Target, a beta-1,4-galactosyltransferase from Agarivorans: MKIFVISLSRSTGRRDLITRELAKTELDFEFFDAVDGVKGEHPLFQKYDEARAKWQGGAGLNAGELGCFASHYLMWQKCIELDESIFVFEDDVLIPDNFYDVFTLLDEVLPRYEYIKLGRGRLRSLWPVGEFVEEEPLGPLQIVKYMRQTDCAHAYALTPSAAKRFVKNASSWIHPVDDYMDKEQLSEVLQFGVEPRYVFQRGEDSDIKQTIDENTK

Starting minibinder, 64 residues: MELTERERLALLSDVLDDRIDRAQGGQSLADRRADRRDRYQFKAEGIPDEESYRRRAAARRARR

Modelled complex:
């Protein structure tokens, strides 16, 4: 399974940081040039339905959110083009020391689940987060079928069949990409992930991460 | 504006999720989205290091 890192070509500092993280894993990876939403123009931005996005009670999508959606959309298309499962990182992740072992197991099981997040946002409580797949551990992790918004899209594995559904159902963009990927009612892709939290975003305090997850009563 | 059945189900799921978070002392969905919205924008602006991001995130939280 090929690893891609979504990163702006001009973000050399973040590219250096993620390269150091991945060097610890002995896994090969390739940068995928992110769409620069700050430049304000890309053909895919025609898919943005600002009126519907704002009608849902939101502020619509900002330049960074549009660039991020386009970047993941292009990754889904790349997955379809390769006709092979892929793993996707954003460039601001912390990669656990045992990632090689987890990645090897993930590659084996992915066809059963089609889309598995290895990272989510902070939640005040895990309950009710979803339904655990107890018979198929992912090393020290449990696979979960999520049943709520879990946020973020910074680390995930994807099959071509799930990528086709993500692309098909994203003809109009009314949500941030990570919200869309959490909304199986819209995407027709089931949201699986892993517990406990595994791939974290850089800038999260370790004590804050523990406190949030420990407050799950 | 008329919603499809799938859009209606997604909206209802968000309402339920927001109520669970609020009952458990968490942020609303809108507040969680606002935090992620800022992170996406800071990344697109090319914030070069983790410390600069943390300072901007902390300053944003203080204004809320």
């Amino acid at each position: 399974m090929k690893i891609f890192v979504i990163s702006l070509s001009r973000s050399t500092g973040r590219r250096d940081l993620i390269t150091r993280e991945l060097a610890k894993t002995e896994l090969d990876f390739e940068f995928f040039d992110a769409v620069d939403g700050v430049k304000g123009e890309h053909p895919l931005f025609q898919k943005y339905d600002e009126a519907r996005a704002k009608w849902q009670g939101g502020a619509g999508l900002n330049a960074g959110e549009l660039g991020c959606f386009a970047s993941h959309y292009l990754m889904w298309q790349k997955c379809i083009e390769l006709d092979e499962s892929i793993f996707v990182f954003e460039d601001d992740v912390l990669i656990p020391d045992n990632f090689y072992d987890v990645f090897t197991l993930l590659d084996e099981v992915l066809p059963r689940y089609e889309y598995i997040k290895l990272g989510r946002g902070r939640l005040r409580s895990l309950w009710p987060v979803g339904e655990f797949v107890e018979e198929e551990p992912l090393g020290p992790l449990q696979i979960v079928k999520y049943m709520r918004q879990t946020d973020c899209a910074h680390a995930y594995a994807l099959t071509p069949s799930a990528a086709k559904r993500f692309v098909k159902n994203a003809s109009s963009w009314i949500h941030p990409v990570d919200d869309y990927m959490d909304k199986e009612q819209l995407s027709e892709v089931l949201q699986f992930g892993v517990e406990p939290r595994y791939v974290f975003q850089r800038g999260e305090d370790s004590d804050i991460k523990q406190t949030i997850d420990e407050n799950t009563k | 504006m008329e919603l499809t059945e799938r859009e209606r189900l997604a909206l209802l799921s968000d309402v339920l999720d927001d109520r669970i978070d609020r009952a458990q002392g968490g942020q609303s969905l809108a507040d969680r989205r606002a935090d992620r919205r800022d992170r996406y924008q800071f990344k697109a602006e090319g914030i070069p290091d983790e410390e600069s991001y943390r300072r901007r995130a902390a300053a944003r939280r203080a204004r809320r």

The binder's first helix lies along target Arg52, Arg148, Lys183 and Leu186. Its second faces an acidic patch that includes target Glu65, Asp91, Asp92, Asp178 and Asp179, and its third meets the target loop around Gly203. All structures and outcomes are computed rather than measured, with each effect judged by comparing predicted interfaces.

## Candidate 1

Q: Binder Lys43, in helix 2, forms salt bridges with target Glu90, Asp91 and Asp92. What does Lys43Tyr do?

A: Predicted affinity falls. The tyrosine reaches target Ala34 and the Ile6 backbone, which probably cannot make up for losing a positive charge beside three acids.

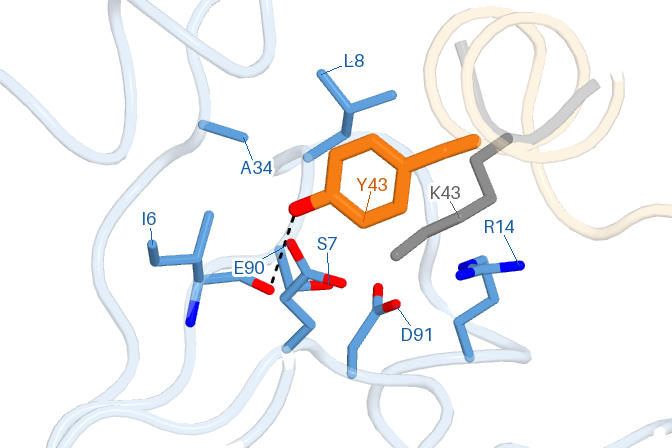
Lys43Tyr, with the old side chain gray, the new one orange, and target residues including Ile6, Glu90 and Asp91 blue. Here and below, any dashes link polar atoms that lie close in one sampled model; a bond that most other predictions lack is treated as absent in the text.

## Candidate 2

Q: Binder Ile47, in a loop, hydrogen-bonds through its backbone to target Arg14. How does Ile47Gln fare?

A: Predicted affinity is about the same, and Ile47 stays. Glutamine makes the same backbone bond, which apparently does not require isoleucine.

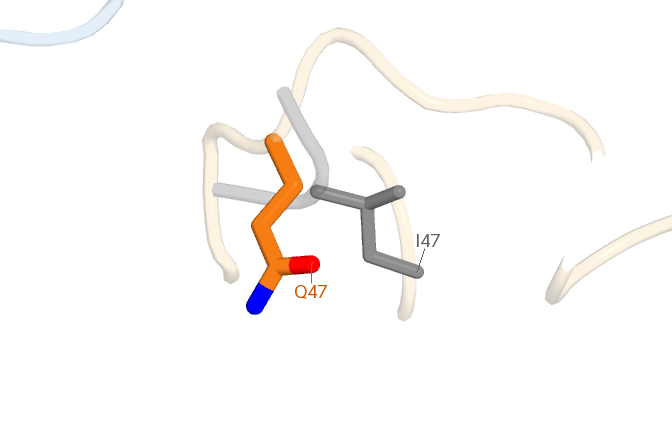
Ile47Gln, with no target residue near enough to draw.

## Candidate 3

Q: In helix 2, binder Arg33 and Arg37 both contact target Gly60 and Glu65, and Arg33 also pairs with target Asp179. What follows from Arg33Tyr with Arg37Thr?

A: Predicted affinity falls sharply. The binder can no longer be placed reliably, plausibly because two positive charges leave the acidic patch.

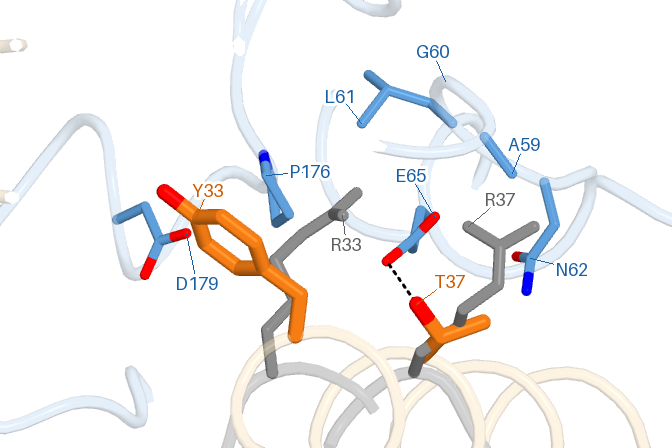
Arg33Tyr and Arg37Thr beside target Gly60, Glu65 and Asp179.

## Candidate 4

Q: In helix 1, binder Arg6 contacts target Asn169, Gln185, Leu186 and Glu188, while binder Ala10 rests on Leu186. What about Arg6Lys with Ala10Leu?

A: Predicted affinity rises, making this the running best. Lysine keeps the Glu188 salt bridge and bonds to the Gln185 backbone, while leucine touches target Lys183 and Leu186. Added packing may help, but neither mutation is tested alone.

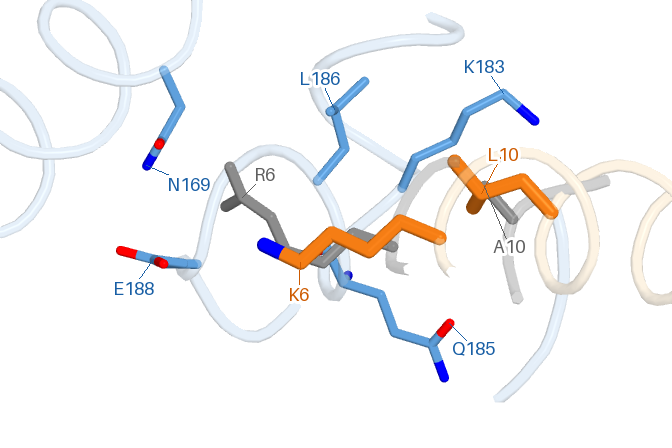
Arg6Lys and Ala10Leu with target Lys183, Gln185, Leu186 and Glu188.

## Candidate 5

Q: Binder Arg33 now pairs with target Asp179, and binder Lys43 with target Asp91 and Asp92. What do Arg33Met and Lys43Tyr do together?

A: There is a large fall in predicted affinity, and no dependable bound arrangement emerges. A likely cause is that neither neutral replacement can form salt bridges.

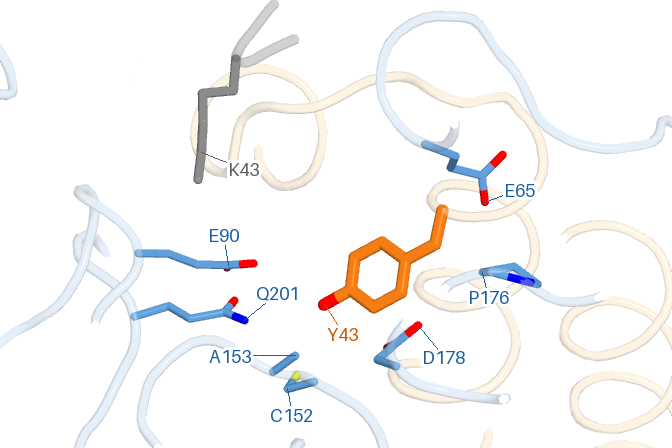
Lys43Tyr, overlaid on the earlier design's pose, near target Glu90, Cys152 and Asp178.

## Candidate 6

Q: Binder Gln27, in the loop between helices 1 and 2, only grazes target Arg124. What is the effect of Gln27Pro?

A: Predicted affinity rises, and the mutation joins the running best. Proline merely brushes target Arg122 and Arg124, so its contacts explain little. Its rigid ring may steady the loop.

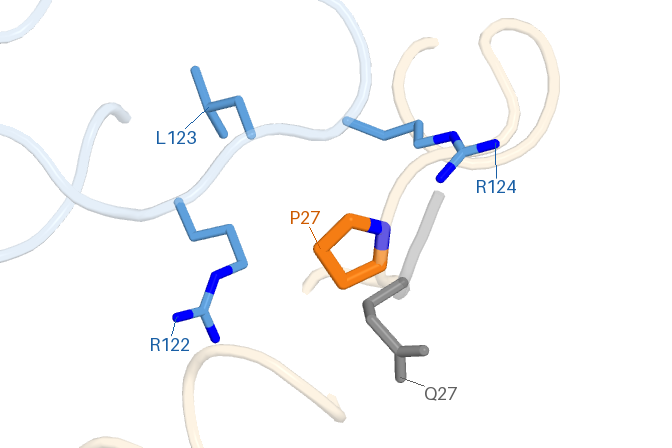
Gln27Pro near target Arg122, Leu123 and Arg124.

## Candidate 7

Q: Binder Glu7, in helix 1, pairs with target Arg52, and binder Arg37 with target Glu65. How does Glu7Asp with Arg37Phe compare?

A: Predicted affinity falls steeply. Aspartate keeps the Arg52 bridge, whereas phenylalanine lies against target Asn62 without the bonds to Glu65 and Gly60. That makes position 37 the likelier cause.

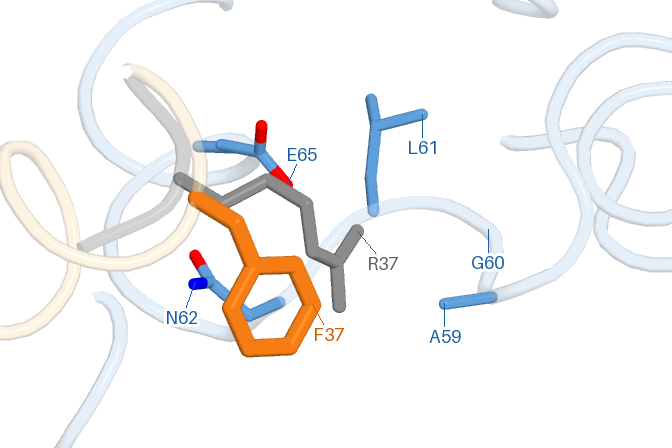
Arg37Phe beside target Gly60, Asn62 and Glu65.

## Candidate 8

Q: Binder Arg33 bridges to target Asp179 but also sits near the target's positive Lys183. What happens with Arg33Pro?

A: A large fall in predicted affinity follows, leaving the binder's placement uncertain. Proline removes the charge and may also distort helix 2.

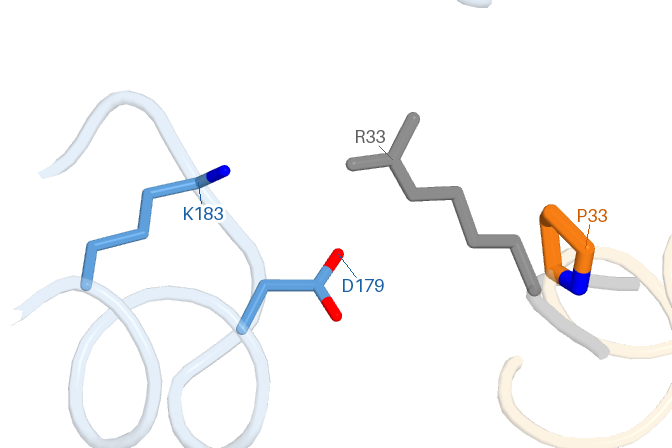
Arg33Pro with target Asp179 and Lys183.

## Candidate 9

Q: Binder Arg37 bonds to the target's Gly60 backbone and Glu65 side chain. What does Arg37Tyr do alone?

A: Predicted affinity falls heavily, with no convincing complex. This isolates position 37 and suggests that an aromatic ring cannot replace arginine's charge and hydrogen bonding.

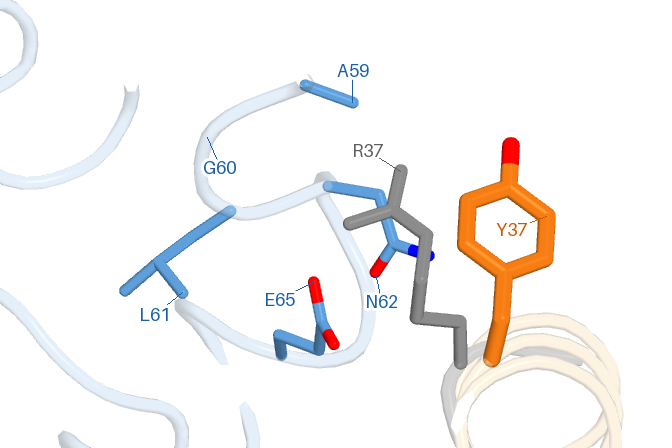
Arg37Tyr near target Gly60, Asn62 and Glu65.

## Candidate 10

Q: Binder Glu45, late in helix 2, has no lasting target contact. What comes of Glu45Arg?

A: Predicted affinity falls sharply. The new arginine just reaches target Arg10, and binder Arg39 and Tyr40 lose their bonds to target Glu90. Repulsion from Arg10 may contribute, though so faint a contact is an incomplete explanation.

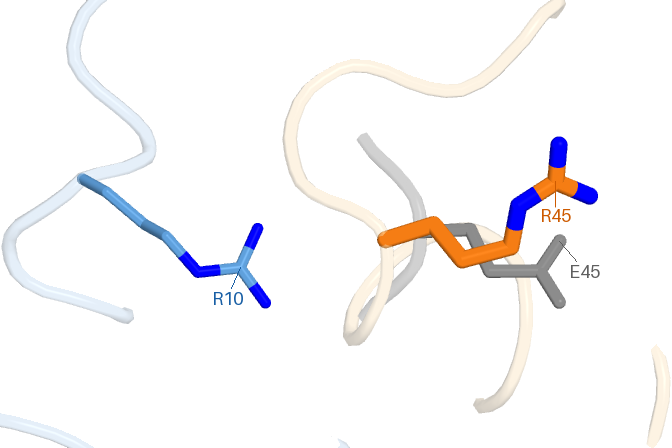
Glu45Arg beside target Arg10.

## Candidate 11

Q: Binder Glu50, in helix 3, lightly touches target Arg202. How does Glu50Trp fare?

A: The mutation brings a steep fall in predicted affinity. Tryptophan settles against target Gly203, but its bulk, or the loss of an acid near Arg202, may outweigh that packing.

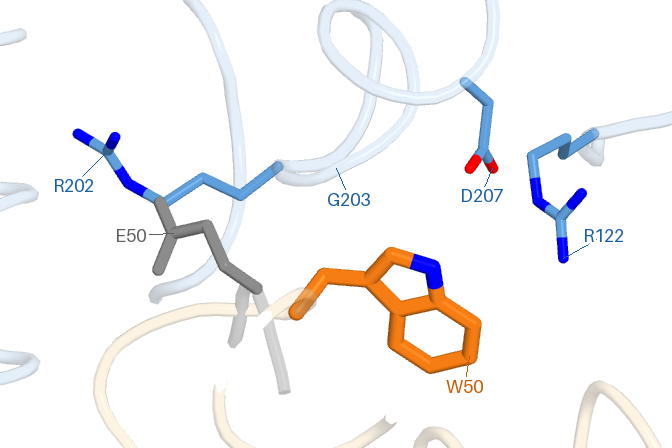
Glu50Trp with target Arg122, Arg202 and Gly203.

## Candidate 12

Q: Binder Arg37 pairs with target Glu65, and the backbone of binder Ile47 bonds to target Arg14. What about Arg37Glu with Ile47Arg?

A: Predicted affinity falls far, and the binder finds no reliable position. Either mutation could introduce repulsion, with glutamate facing Glu65 and arginine near Arg14.

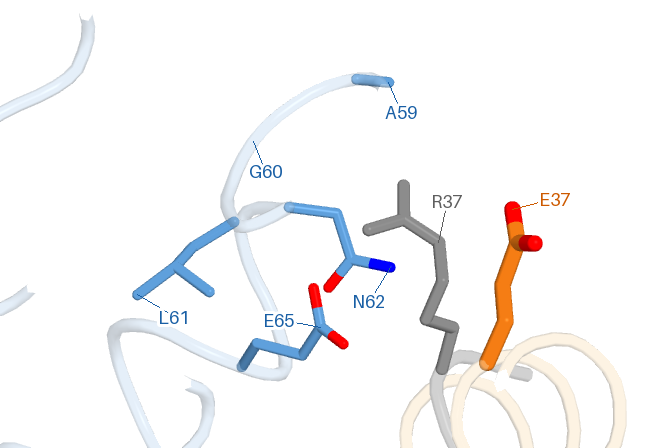
Arg37Glu beside target Gly60, Asn62 and Glu65.

## Candidate 13

Q: Binder Arg36, in helix 2, bridges to target Glu65, Asp178 and Asp179, sharing Glu65 with binder Arg37. What do Arg36Pro and Arg37Lys do?

A: Together they cause a large fall in predicted affinity, with no trustworthy complex. Proline probably costs both salt bridges and helix stability, so whether lysine could serve at 37 remains open.

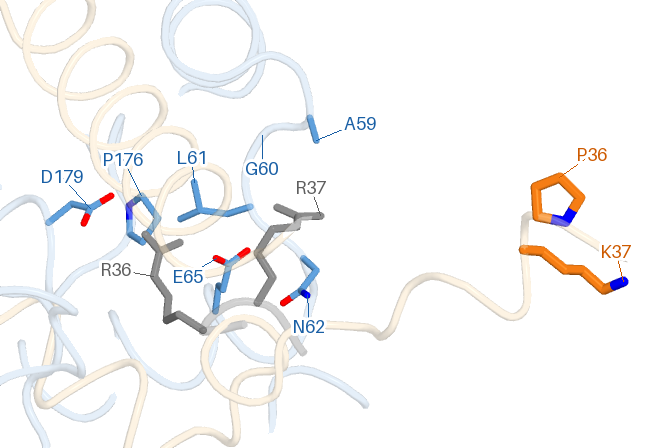
Arg36Pro and Arg37Lys, overlaid on the earlier design's pose, near target Glu65, Pro176 and Asp179.

## Candidate 14

Q: Binder Tyr40, in helix 2, lies against target Gly64, Glu65 and Cys68 and hydrogen-bonds to Glu90. What follows from Tyr40Asn?

A: Predicted affinity holds roughly level, and the running best keeps Tyr40. Asparagine still touches Gly64, Glu65 and Cys68, suggesting that the ring and its Glu90 bond are dispensable.

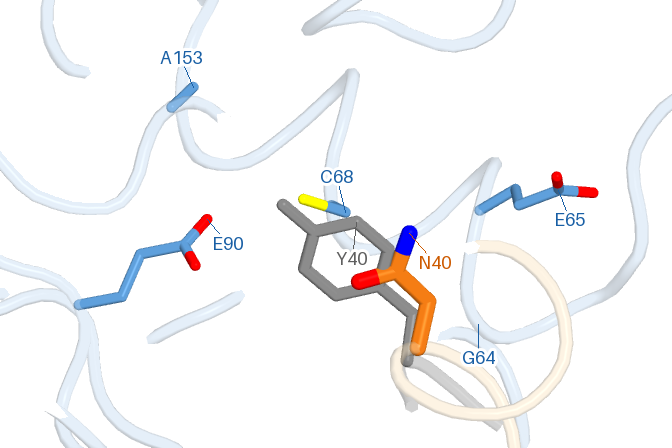
Tyr40Asn with target Gly64, Glu65, Cys68 and Glu90.

## Candidate 15

Q: Binder Leu10 touches target Gln185 and Leu186. In helix 3, binder Tyr53 rests on target Gly203 and Glu204 and hydrogen-bonds to Asp207. How does Leu10Ala with Tyr53Leu compare?

A: Predicted affinity rises, and both mutations enter the running best. Each smaller residue keeps its packing partners, though the Asp207 bond goes. Elsewhere, binder Lys6 regains a bridge to target Glu188 and binder Arg36 presses against target Asp151. The helices may seat better, but the credit cannot be divided.

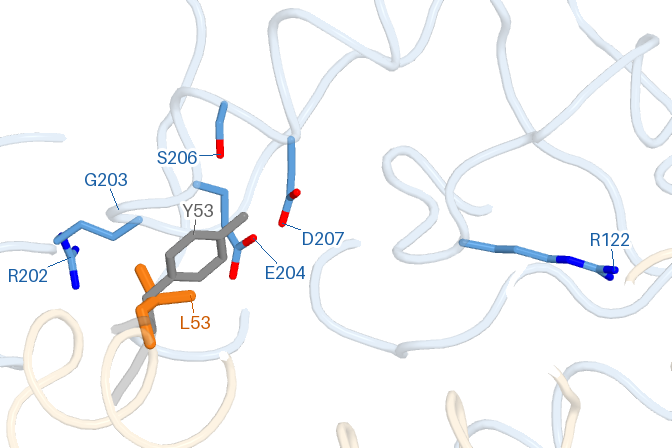
Tyr53Leu near target Gly203, Glu204 and Asp207.

## Candidate 16

Q: Binder Ser13, in helix 1, skims target Gln185, and binder Arg33 now only brushes target Gly57 and Asp179. What happens with Ser13Thr and Arg33Ser?

A: Predicted affinity falls steeply. Threonine still skims Gln185, while serine at 33 makes no lasting contact, and binder Arg36 loses target Asp151. Arg33's charge may matter near the acidic patch even without close contact.

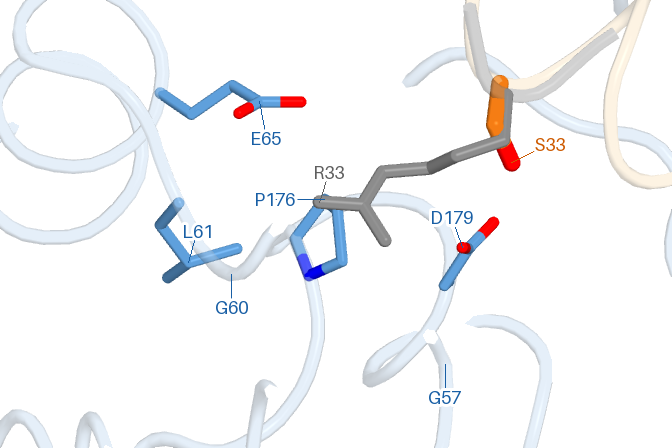
Arg33Ser with target Gly57, Glu65 and Asp179.

## Candidate 17

Q: Binder Ala10 sits against target Gln185 and Leu186, and binder Lys43 pairs with target Asp91 and Asp92. What do Ala10Trp and Lys43His do?

A: Predicted affinity falls sharply, and the binder shifts. Tryptophan contacts target His175, Lys183 and Leu186, while histidine only grazes target Leu8. Lost salt bridges probably contribute, as in candidate 1, though tryptophan's bulk may too.

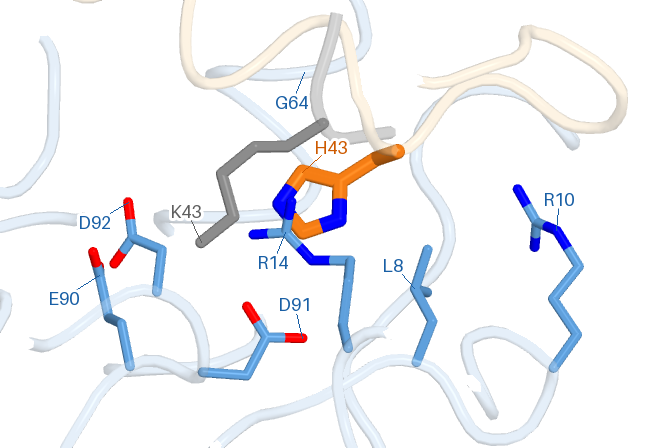
Lys43His near target Leu8, Asp91 and Asp92.

## Candidate 18

Q: Binder Arg33 faintly contacts target Gly57 and Asp179, and binder Leu53 lies on target Gly203 and Glu204. What comes of Arg33Phe with Leu53Tyr?

A: The result is a large fall in predicted affinity, without a dependable placement. Tyrosine at 53 is compatible with earlier bound models, so losing Arg33 is the stronger suspect.

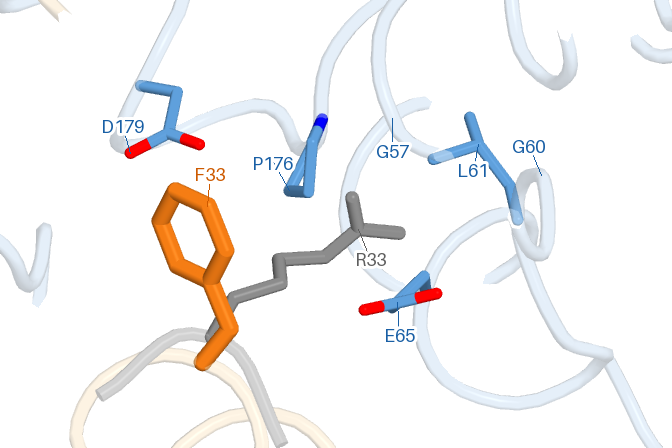
Arg33Phe beside target Gly57, Glu65 and Asp179.

## The overall best

Candidate 15 ranks highest: MELTEKERLALLSDVLDDRIDRAQGGPSLADRRADRRDRYQFKAEGIPDEESLRRRAAARRARR

It carries Arg6Lys, Gln27Pro and Tyr53Leu, with position 10 back to alanine. Its predicted affinity is far above that of the start, and its interface is modelled with confidence.

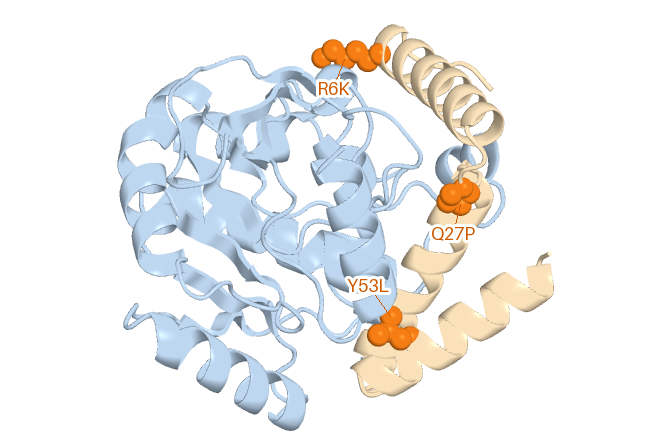
The final complex, with the target pale blue, the binder pale orange, and side chains that differ from the start as orange spheres.

## What this target wants

The predictions favor a positive face on helix 2. Binder Arg37 pairs with target Glu65, and binder Lys43 with target Asp91 and Asp92, and single mutations support both. Every candidate replacing Arg33 ranks far lower, though only proline is tested alone. Binder Arg32, Arg36 and Arg39 add modelled salt bridges, while position 40 accepts tyrosine or asparagine.

Around that core, binder acids at 7, 14, 17, 21 and 49 meet basic target residues. The predictions also favor proline at 27 and, in combination, lysine at 6, alanine at 10 and leucine at 53.

They argue against neutral or acidic replacements on the positive face, proline within helix 2, arginine at 45 and tryptophan at 50. A residue with little target contact is not necessarily free to change.